The target is a DUF2147 domain-containing protein from Bacteroidota, and the binder is a nanobody; residues in each are numbered sequentially along the chain shown.

Target sequence: MRLLSILILSLTCLLKPAYGPDTDTPANRICGKWESSEKNLVVEVYPYKNTFRAKMIRFTGGVSKAQPMESITDKKNPDPALRNRKVLGMDVVENLVYNPKSDSWENGRIYEIQSGKTWSAAAYLENENTLKVKGYWKVKLLGKTMTFHRL

Starting nanobody, the first incumbent: QVQLVESGGGLVQTGGSLRLSCAASGRTSSLDAYGWFRQAPGKEREFVSSIYVSDGNTFYANSVKGRFTISRDNAKNTVYLQMNSLKAEDTAVYYCAAANFFVFDPEDPDSYNYWGQGTQVTVSS

Predicted structure:
Amino acid sequence: MRLLSILILSLTCLLKPAYGPDTDTPANRICGKWESSEKNLVVEVYPYKNTFRAKMIRFTGGVSKAQPMESITDKKNPDPALRNRKVLGMDVVENLVYNPKSDSWENGRIYEIQSGKTWSAAAYLENENTLKVKGYWKVKLLGKTMTFHRL
Amino acid sequence: QVQLVESGGGLVQTGGSLRLSCAASGRTSSLDAYGWFRQAPGKEREFVSSIYVSDGNTFYANSVKGRFTISRDNAKNTVYLQMNSLKAEDTAVYYCAAANFFVFDPEDPDSYNYWGQGTQVTVSS
């Protein structure tokens, strides 16, 4: 009886309801916690409607004894109303849309905290544990590619 | 916390060479990019050169291409600017900059959040 109950729970977790907002299993491979190769930040990629977002869950930028991670704010944001929001838990990538033809996440926006500027973003999986995220201003060829590793 | 200390500035004649160094200390393992900027008297700070830590890609202002070379010693957390064929218009205070969030515009000073105090370079005829 307990073994059957565990199996039923596992099966229902694997079989998401068809009416769910994000039922595309290939697209969901981007989800999870990802650490940059430089180990200077960790983001969590999560579904949001029919897109994907990434939020800051750990970072070293600006952190000191006088400025703990939890106290760091988005002080360069172009909107003065947002300048007191905490960087911890803040979305830094938004609107990534999965494209099954290219097996990539496209049309996103990535936020540069130091400058308050936003760039175009695209991402792809090099393998199941390596995520490449590219920030760019016109064409992808002229952008910066960041490498993340799945935690 | 990251601290940057520039060195190697000085007086040099036109056509001469100088090598600037920028020693980074503190939490340097999280740095994404280094940049060199300069400011001449009465002028705004301008981009000179930059380098990404992860892939070593380099960028140069048009005014210094072919004359200046940026390089990095990964083991020493030190960035260099080799300045050759110096001209009077290269006279400025040279600043080292660094960033520990990802940098998308390596030529924009707003992308950098750590700055050195600067080292004077004077090119005389």

Every structure and every binding outcome described here is computed, not measured in a laboratory.

The first variant carries two substitutions in the third CDR loop (CDR3), phenylalanine 101 to leucine and serine 111 to alanine. Honestly, the double mutant looks like a step backward from the starting design in the predictions. In the incumbent, the binder's Phe101 lies against the target's Phe59, Gly61, Ile113 and Gln114, and its backbone hydrogen-bonds to Gln114, while Ser111 hydrogen-bonds to Glu112. The variant's modelled pose is too uncertain to show what replaces these contacts. A plausible reason is that leucine lacks the aromatic ring and alanine the hydroxyl. The incumbent stays.

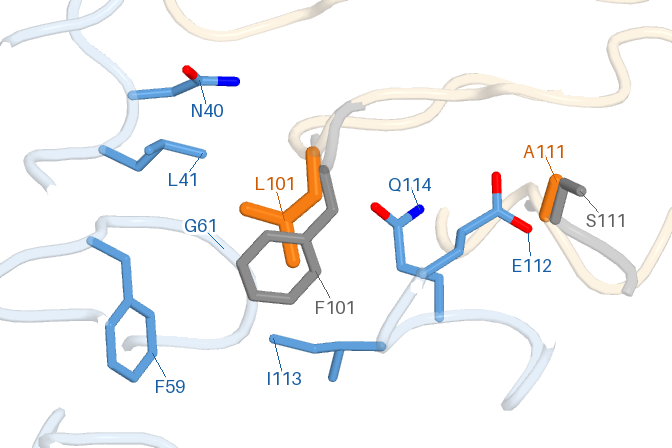
Phenylalanine 101 to leucine and serine 111 to alanine, with the old side chains in gray, the new ones in orange and target residues including Phe59, Glu112, Ile113 and Gln114 in blue. In every panel, a dashed line is a polar contact in that particular model; the discussion ignores those that don't recur across predictions.

Next, two CDR3 acids are replaced: aspartate 105 to phenylalanine and aspartate 108 to serine. If the binder takes on both, its engagement with the target will likely be impaired relative to the incumbent. Binder Asp105 sits against the target's Trp119, and Asp108 forms a salt bridge with Lys117. Serine has no charge to offer that lysine, which may contribute to the loss. The new pose is not reliable enough to say where Phe105 goes. The starting design remains the incumbent.

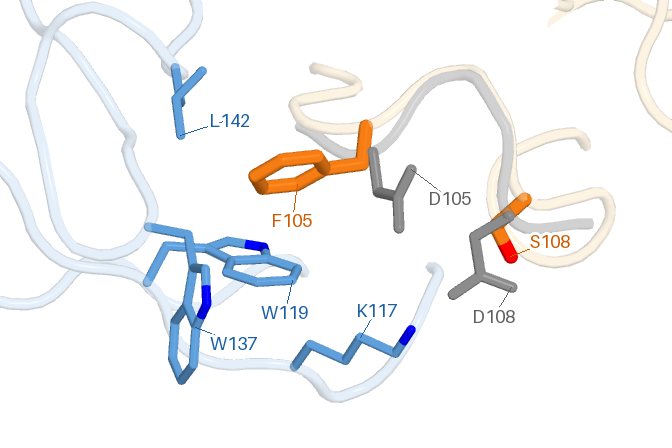
Aspartate 105 to phenylalanine and aspartate 108 to serine, shown with target residues including Lys117 and Trp119.

Leucine at 101 now returns with a different partner: phenylalanine 101 to leucine and aspartate 108 to isoleucine. In this variant, predicted recognition of the target is poorer than the incumbent's. The contacts at stake are Phe101's cluster around Phe59, Gly61, Ile113 and Gln114, and Asp108's salt bridge with Lys117. Isoleucine is greasy and uncharged, so it cannot maintain that salt bridge. No trustworthy new contacts emerge from the model, and the incumbent is unchanged.

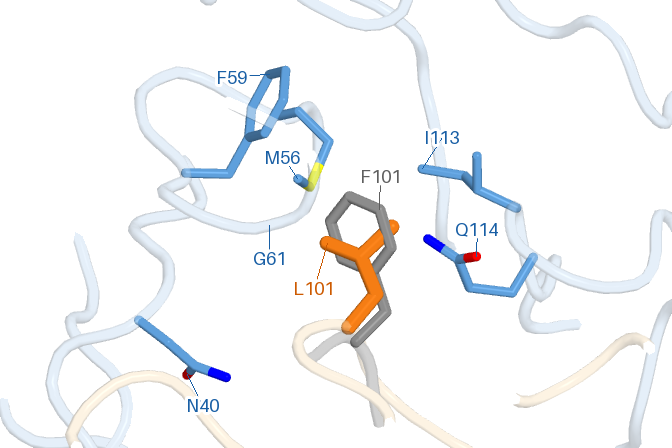
Phenylalanine 101 to leucine, with target residues including Phe59, Gly61, Ile113 and Gln114.

The following variant moves to the first two CDR loops, with leucine 31 to asparagine in CDR1 and tyrosine 52 to proline in CDR2. Regarding the target, it is a worse predicted binder than the incumbent. Leu31 only grazes the target's Glu38, whereas Tyr52 rests its ring on Lys144. Proline is smaller and not aromatic, so it probably covers the lysine less well. The model does not settle the new arrangement, and the incumbent holds.

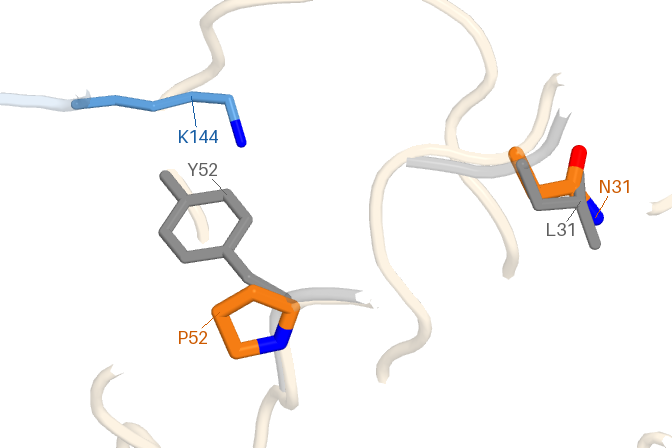
Tyrosine 52 to proline and leucine 31 to asparagine, laid onto the earlier design's pose near the target's Lys144.

Tyrosine 52 changes again, this time to glutamine, together with aspartate 108 to tyrosine. The pair was evaluated for its effect on binding to the target, and the predicted call is unfavorable against the incumbent. Both substitutions face target lysines: Tyr52 lies on Lys144, and Asp108 is paired with Lys117. Tyr108 brings an aromatic ring but no negative charge, which may be a poor exchange beside Lys117. The replacement contacts cannot be read with confidence. The incumbent is kept.

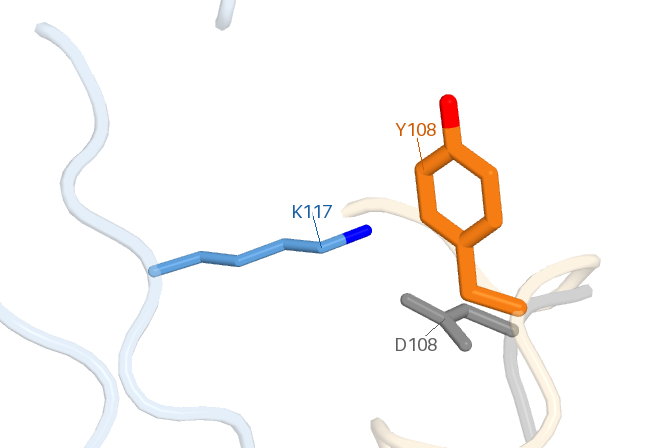
Aspartate 108 to tyrosine, with the target's Lys117.

Another CDR2 and CDR3 pair follows: serine 54 to methionine and aspartate 105 to threonine. Honestly, this mutant looks like a step backward from the incumbent, as far as the predictions go. Ser54 makes only slight contact with the target's Glu38 and Lys144, while Asp105 sits against Trp119. Methionine puts an oily side chain between two charged residues, a likely mismatch. The variant's interface is not modelled clearly enough to test that idea, so the incumbent stands.

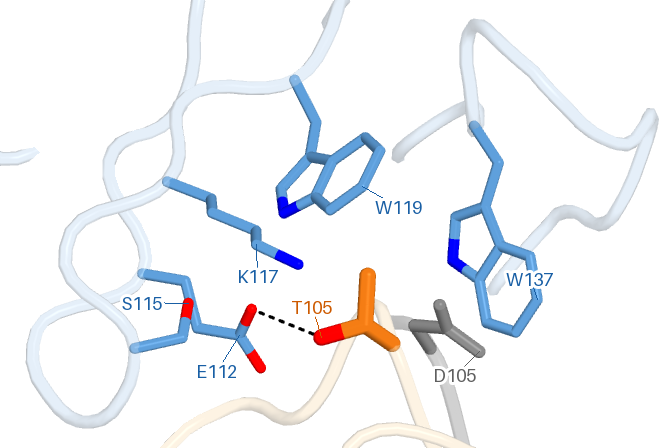
Aspartate 105 to threonine, with target residues including Glu112, Lys117 and Trp119.

The next variant repeats the first one's two substitutions, phenylalanine 101 to leucine and serine 111 to alanine, and adds asparagine 100 to alanine. If the binder takes on all three, its engagement with the target will likely be enhanced, and this variant becomes the new incumbent. Ala100 retains the backbone hydrogen bond to the target's Asn40. Leu101 keeps Gly61, Ile113 and Gln114, including the backbone hydrogen bond to Gln114, but gives up Phe59. Ala111 loses the hydrogen bond to Glu112 and gains one from its own backbone to Gln114. Because the same pair without the change at 100 ranks worse, alanine 100 appears to tip the balance in this setting, perhaps because the key bond there needs no side chain.

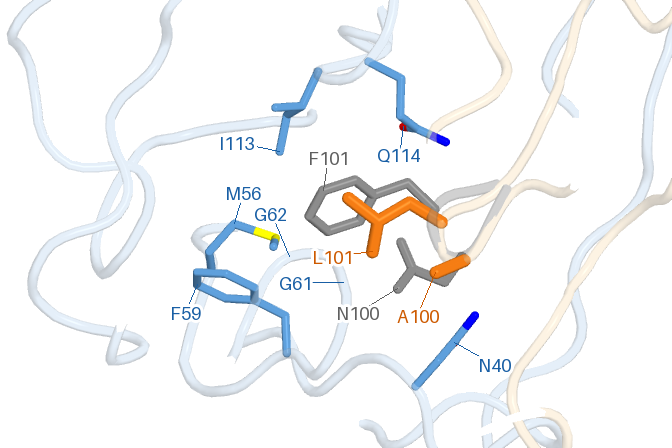
Phenylalanine 101 to leucine and asparagine 100 to alanine, with target residues including Asn40, Phe59, Gly61 and Gln114.

On this new background, aspartate 32 to glutamate in CDR1 is combined with alanine 111 back to serine. In this variant, predicted recognition of the target is far poorer than the incumbent's. Asp32 forms a salt bridge with the target's Lys144 but also lies near the like-charged Glu38. Glutamate keeps the negative charge, so the repulsion from Glu38 probably remains. At 111, serine puts back a polar group where alanine's backbone bonds to Gln114. The two effects cannot be separated, and the new pose is unclear. The incumbent survives.

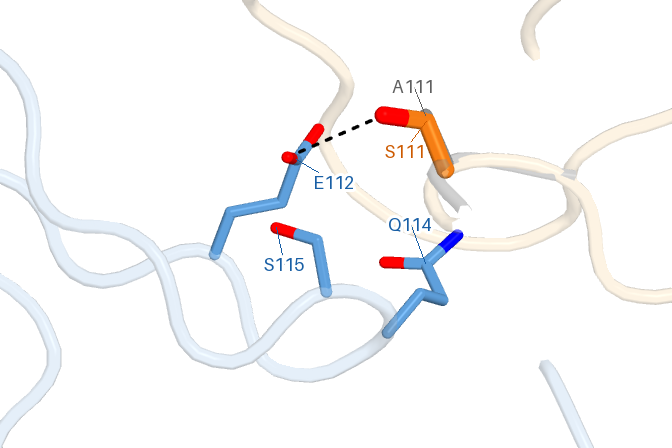
Alanine 111 to serine, with the target's Glu112, Gln114 and Ser115.

Three CDR3 substitutions come together next: leucine 101 to methionine, aspartate 108 to asparagine and aspartate 110 to asparagine. Regarding the target, this variant is a far worse predicted binder than the incumbent. Leu101 sits on Gly61, Ile113 and Gln114, Asp108 pairs with Lys117, and Asp110 touches Ser115. Asparagine resembles aspartate in size but is neutral, so losing the charge opposite Lys117 is a reasonable suspect. No dependable pose shows the outcome contact by contact, and the incumbent remains.

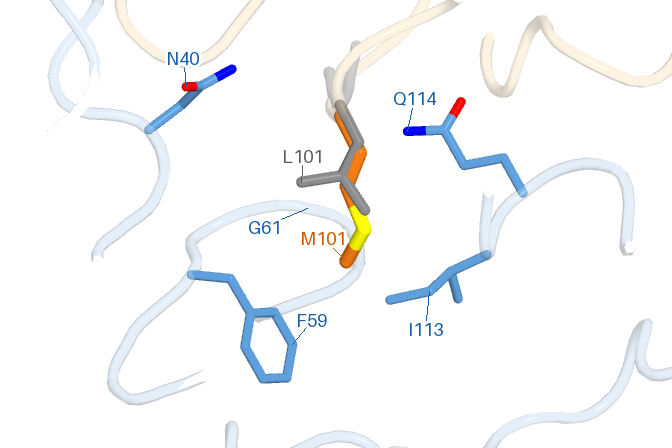
Leucine 101 to methionine, with target residues including Phe59, Gly61, Ile113 and Gln114.

Alanine 33 to leucine, in CDR1, is now paired with alanine 100 to glycine. This combination was evaluated for its effect on binding to the target, and the predicted call is strongly unfavorable against the incumbent. Ala33 has no lasting contact with the target, while the backbone of Ala100 hydrogen-bonds to Asn40. Glycine makes a chain more flexible, which could weaken a contact that depends on the backbone. The uncertain model leaves this untested. The incumbent is retained.

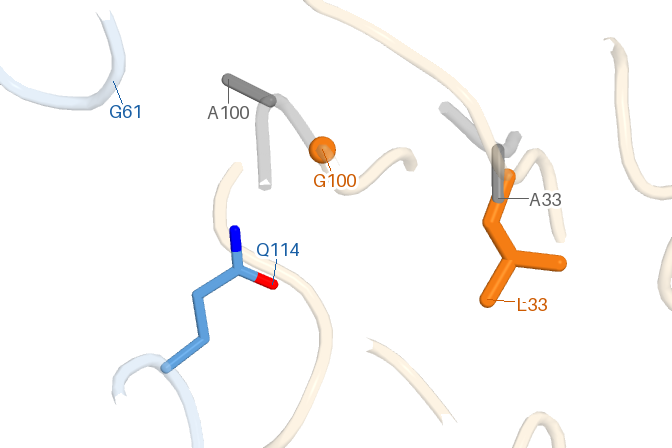
Alanine 100 to glycine and alanine 33 to leucine, with the target's Gly61 and Gln114.

The next variant combines tyrosine 52 to asparagine, aspartate 105 to serine and asparagine 113 to alanine. Honestly, the triple mutant looks like a large step backward from the incumbent in the predictions. Tyr52 covers the target's Lys144, Asp105 rests on Trp119, and Asn113 lightly brushes Gln114. All three replacements are smaller than the originals, so lost contact surface is a sensible guess. What the new side chains actually do cannot be judged from the pose. The incumbent stays in place.

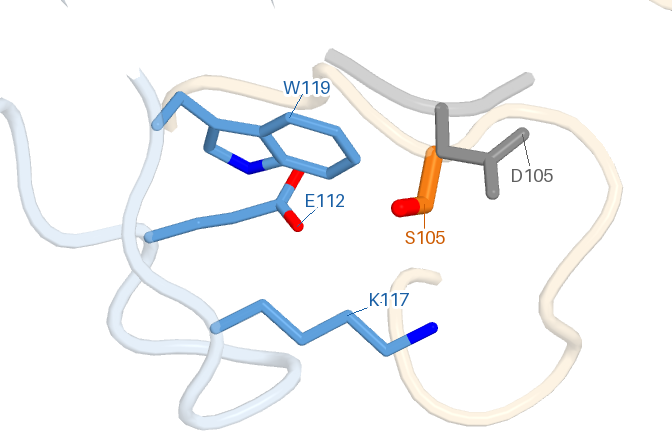
Aspartate 105 to serine, with the target's Glu112, Lys117 and Trp119.

Aspartate 32 is revisited, now changed to proline, alongside proline 106 to valine in CDR3. If the binder takes on both, its engagement with the target will likely be enhanced, and the variant becomes the new incumbent. Pro32 sacrifices the salt bridge with Lys144 but lies against Glu38, the residue Asp32 had faced with like charge. Removing that repulsion may help. Val106 itself only skims Lys144. Elsewhere, the binder's Phe59 moves onto Lys144, Phe104 adds a backbone hydrogen bond to it, and Phe102 trades Ser36, Glu38 and Leu41 for Thr145. Credit cannot be divided between the two substitutions.

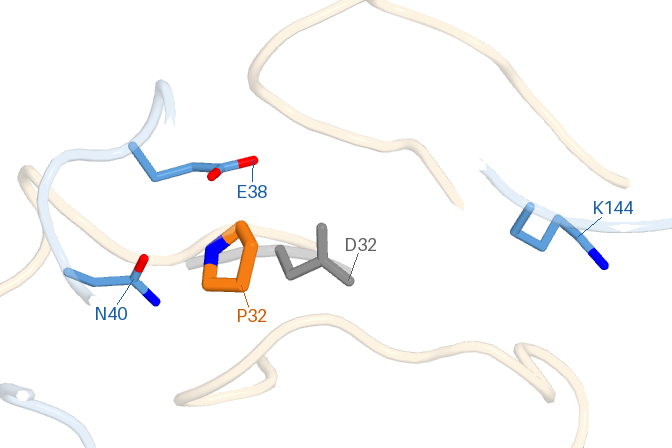
Aspartate 32 to proline, with the target's Glu38, Asn40 and Lys144.

From here, tyrosine 52 to arginine is joined by alanine 100 to valine and tyrosine 114 to phenylalanine. In this variant, predicted recognition of the target is far poorer than the incumbent's. Tyr52 lies on Lys144, Ala100 touches Gly61 and bonds through its backbone to Asn40, and Tyr114 has only marginal contact with Gly62. Arginine places a positive charge beside a positive lysine, so repulsion is a likely contributor. The pose does not resolve the rest, and the incumbent is unchanged.

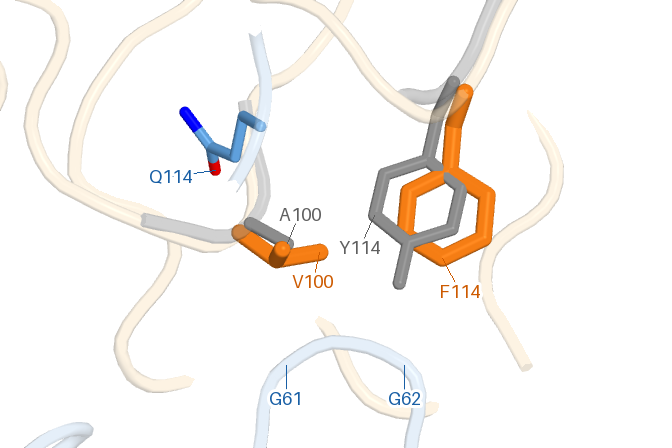
Alanine 100 to valine and tyrosine 114 to phenylalanine, with the target's Gly61, Gly62 and Gln114.

Another trio follows: proline 32 to tyrosine, threonine 58 to proline in CDR2, and alanine 100 back to asparagine. Regarding the target, this variant is a far worse predicted binder than the incumbent. Pro32 rests against Glu38, Thr58 has no steady target contact, and Ala100 sits by Gly61 with its backbone bond to Asn40. Asparagine is bulkier and more polar than alanine, which may suit this spot less well. No single substitution can be blamed, since the model gives no firm contacts. The incumbent holds.

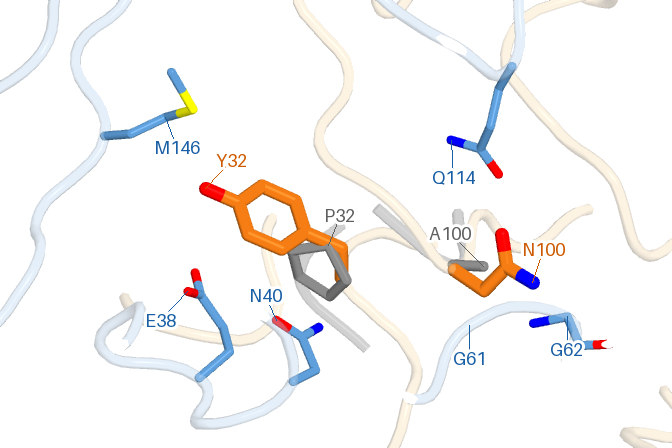
Alanine 100 to asparagine and proline 32 to tyrosine, with target residues including Glu38, Asn40, Gly61 and Gln114.

Two conservative-looking substitutions come next, tyrosine 52 to phenylalanine and leucine 101 to isoleucine. The pair was evaluated for its effect on binding to the target, and the predicted call is strongly unfavorable against the incumbent. Here the new contacts are legible. Phe52 still covers Lys144, and Ile101 gains Leu41, Gly61 and a backbone hydrogen bond to Asn40 while keeping Gln114. However, Ser30 loses its backbone hydrogen bond to Asn40, and Phe102 leaves Lys144 and Thr145 for Leu41, Ile110 and Tyr111. These trades do not clearly explain so large a drop. The incumbent remains.

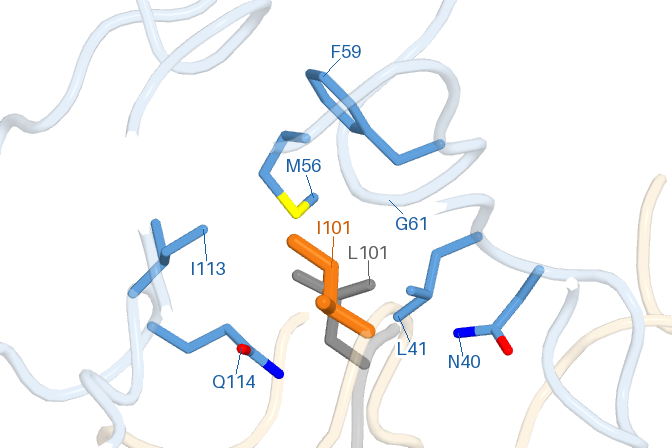
Leucine 101 to isoleucine, with target residues including Asn40, Leu41, Gly61 and Gln114.

Attention shifts to the neighboring CDR3 residues, with phenylalanine 102 to leucine and valine 103 to arginine. Honestly, this mutant looks like a large step backward from the incumbent in the predictions. Phe102 sits against the target's Lys144, Thr145 and Met146, and Val103 makes minor contact with Glu112 and Gln114. Leucine is still hydrophobic but has no aromatic ring, which may leave that patch less well covered. Arginine's role is unknown, as the pose is not dependable. The incumbent is kept.

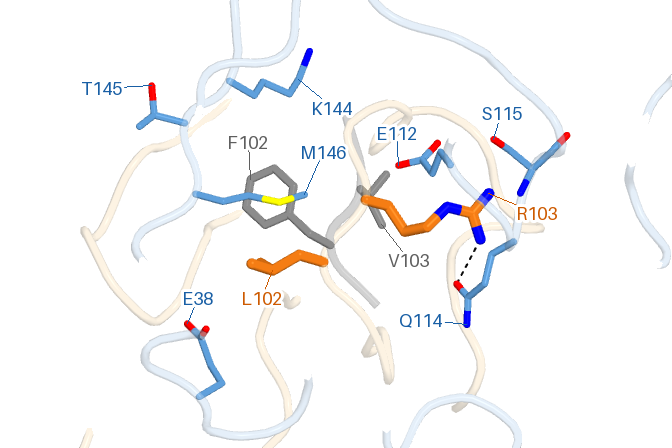
Phenylalanine 102 to leucine and valine 103 to arginine, with target residues including Glu112, Gln114, Lys144 and Met146.

Leucine at 33 reappears, as alanine 33 to leucine, now with phenylalanine 59 to aspartate in CDR2. If the binder takes on both, its engagement with the target will likely be enhanced, and this variant becomes the new incumbent. Leu33, like Ala33, has no steady target contact. Asp59 replaces Phe59's contact on Lys144 with a salt bridge, and opposite charges offer a plausible reason for the gain. Val103 and Ala111 also settle on Gln114, and Asp110 forms a backbone hydrogen bond to Lys76. In return, the backbone hydrogen bonds from Leu101 to Gln114 and from Phe104 to Lys144 disappear. Neither substitution is tested alone.

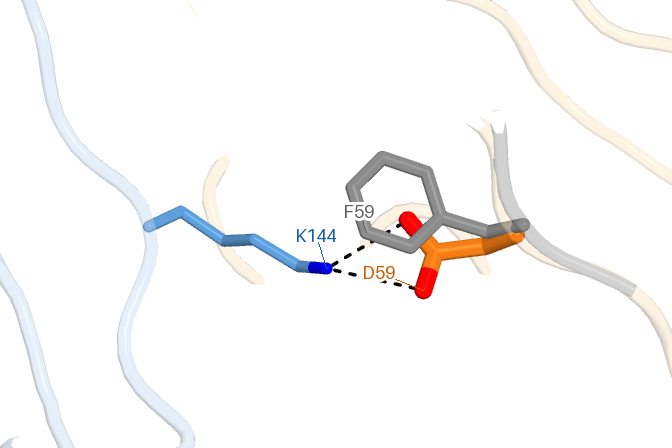
Phenylalanine 59 to aspartate, with the target's Lys144.

Tyrosine 52 to valine, phenylalanine 104 to aspartate and aspartate 110 to arginine form the next variant. In it, predicted recognition of the target is far poorer than the incumbent's. Phe104 is surrounded by the target's Ile110, Glu112, Trp119, Gly135, Lys144 and Met146, and its backbone hydrogen-bonds to Glu112. A charged aspartate fits poorly among the hydrophobic members of that group, a probable contributor. Tyr52's cover over Lys144 and Asp110's backbone bond to Lys76 are also at risk, but the pose is too uncertain to check. The incumbent stands.

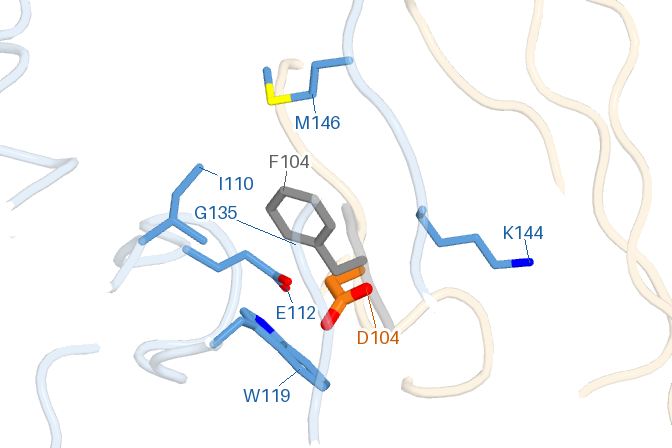
Phenylalanine 104 to aspartate, laid onto the earlier design's pose among target residues including Ile110, Glu112, Trp119 and Met146.

The best design overall is therefore the variant with leucine 33 and aspartate 59, built on the earlier gains; it is predicted to be far better than the starting nanobody.

Best design: QVQLVESGGGLVQTGGSLRLSCAASGRTSSLPLYGWFRQAPGKEREFVSSIYVSDGNTDYANSVKGRFTISRDNAKNTVYLQMNSLKAEDTAVYYCAAAALFVFDVEDPDAYNYWGQGTQVTVSS

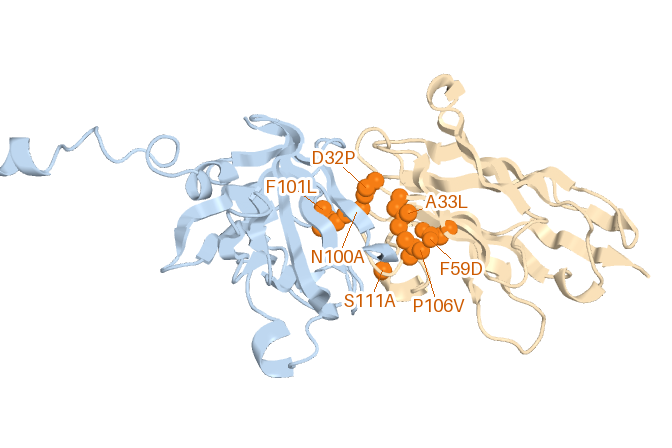
The whole complex of the best design, with the target in pale blue, the binder in pale orange and the side chains that differ from the start as orange spheres.

What does this target want from a binder? The predictions favor a CDR3 with aromatic side chains at its center: Phe104 among Ile110, Trp119 and Met146, and Phe102 against Lys144, Thr145 and Met146. They also favor acids facing the target's lysines. Asp108 and Asp105 both pair with Lys117 in the best design, and every replacement tried at either position ranks worse, though always in company. Asp59 answers Lys144, where Tyr52 also lies; none of the six replacements tried at 52 helps, again never tested alone.

Position 100 favors a small alanine, with its backbone bonded to Asn40; glycine, valine and a return to asparagine all appear in losing combinations. Leucine at 101 works once alanine 100 is present, while methionine and isoleucine appear only in losing sets. Near Glu38, proline 32 belongs to a winning pair, whereas glutamate, which keeps the acid, does not.

The things to avoid, with the same caution about combined substitutions, are a positive charge beside Lys144, an acid in Phe104's place, and the loss of negative charge opposite Lys117.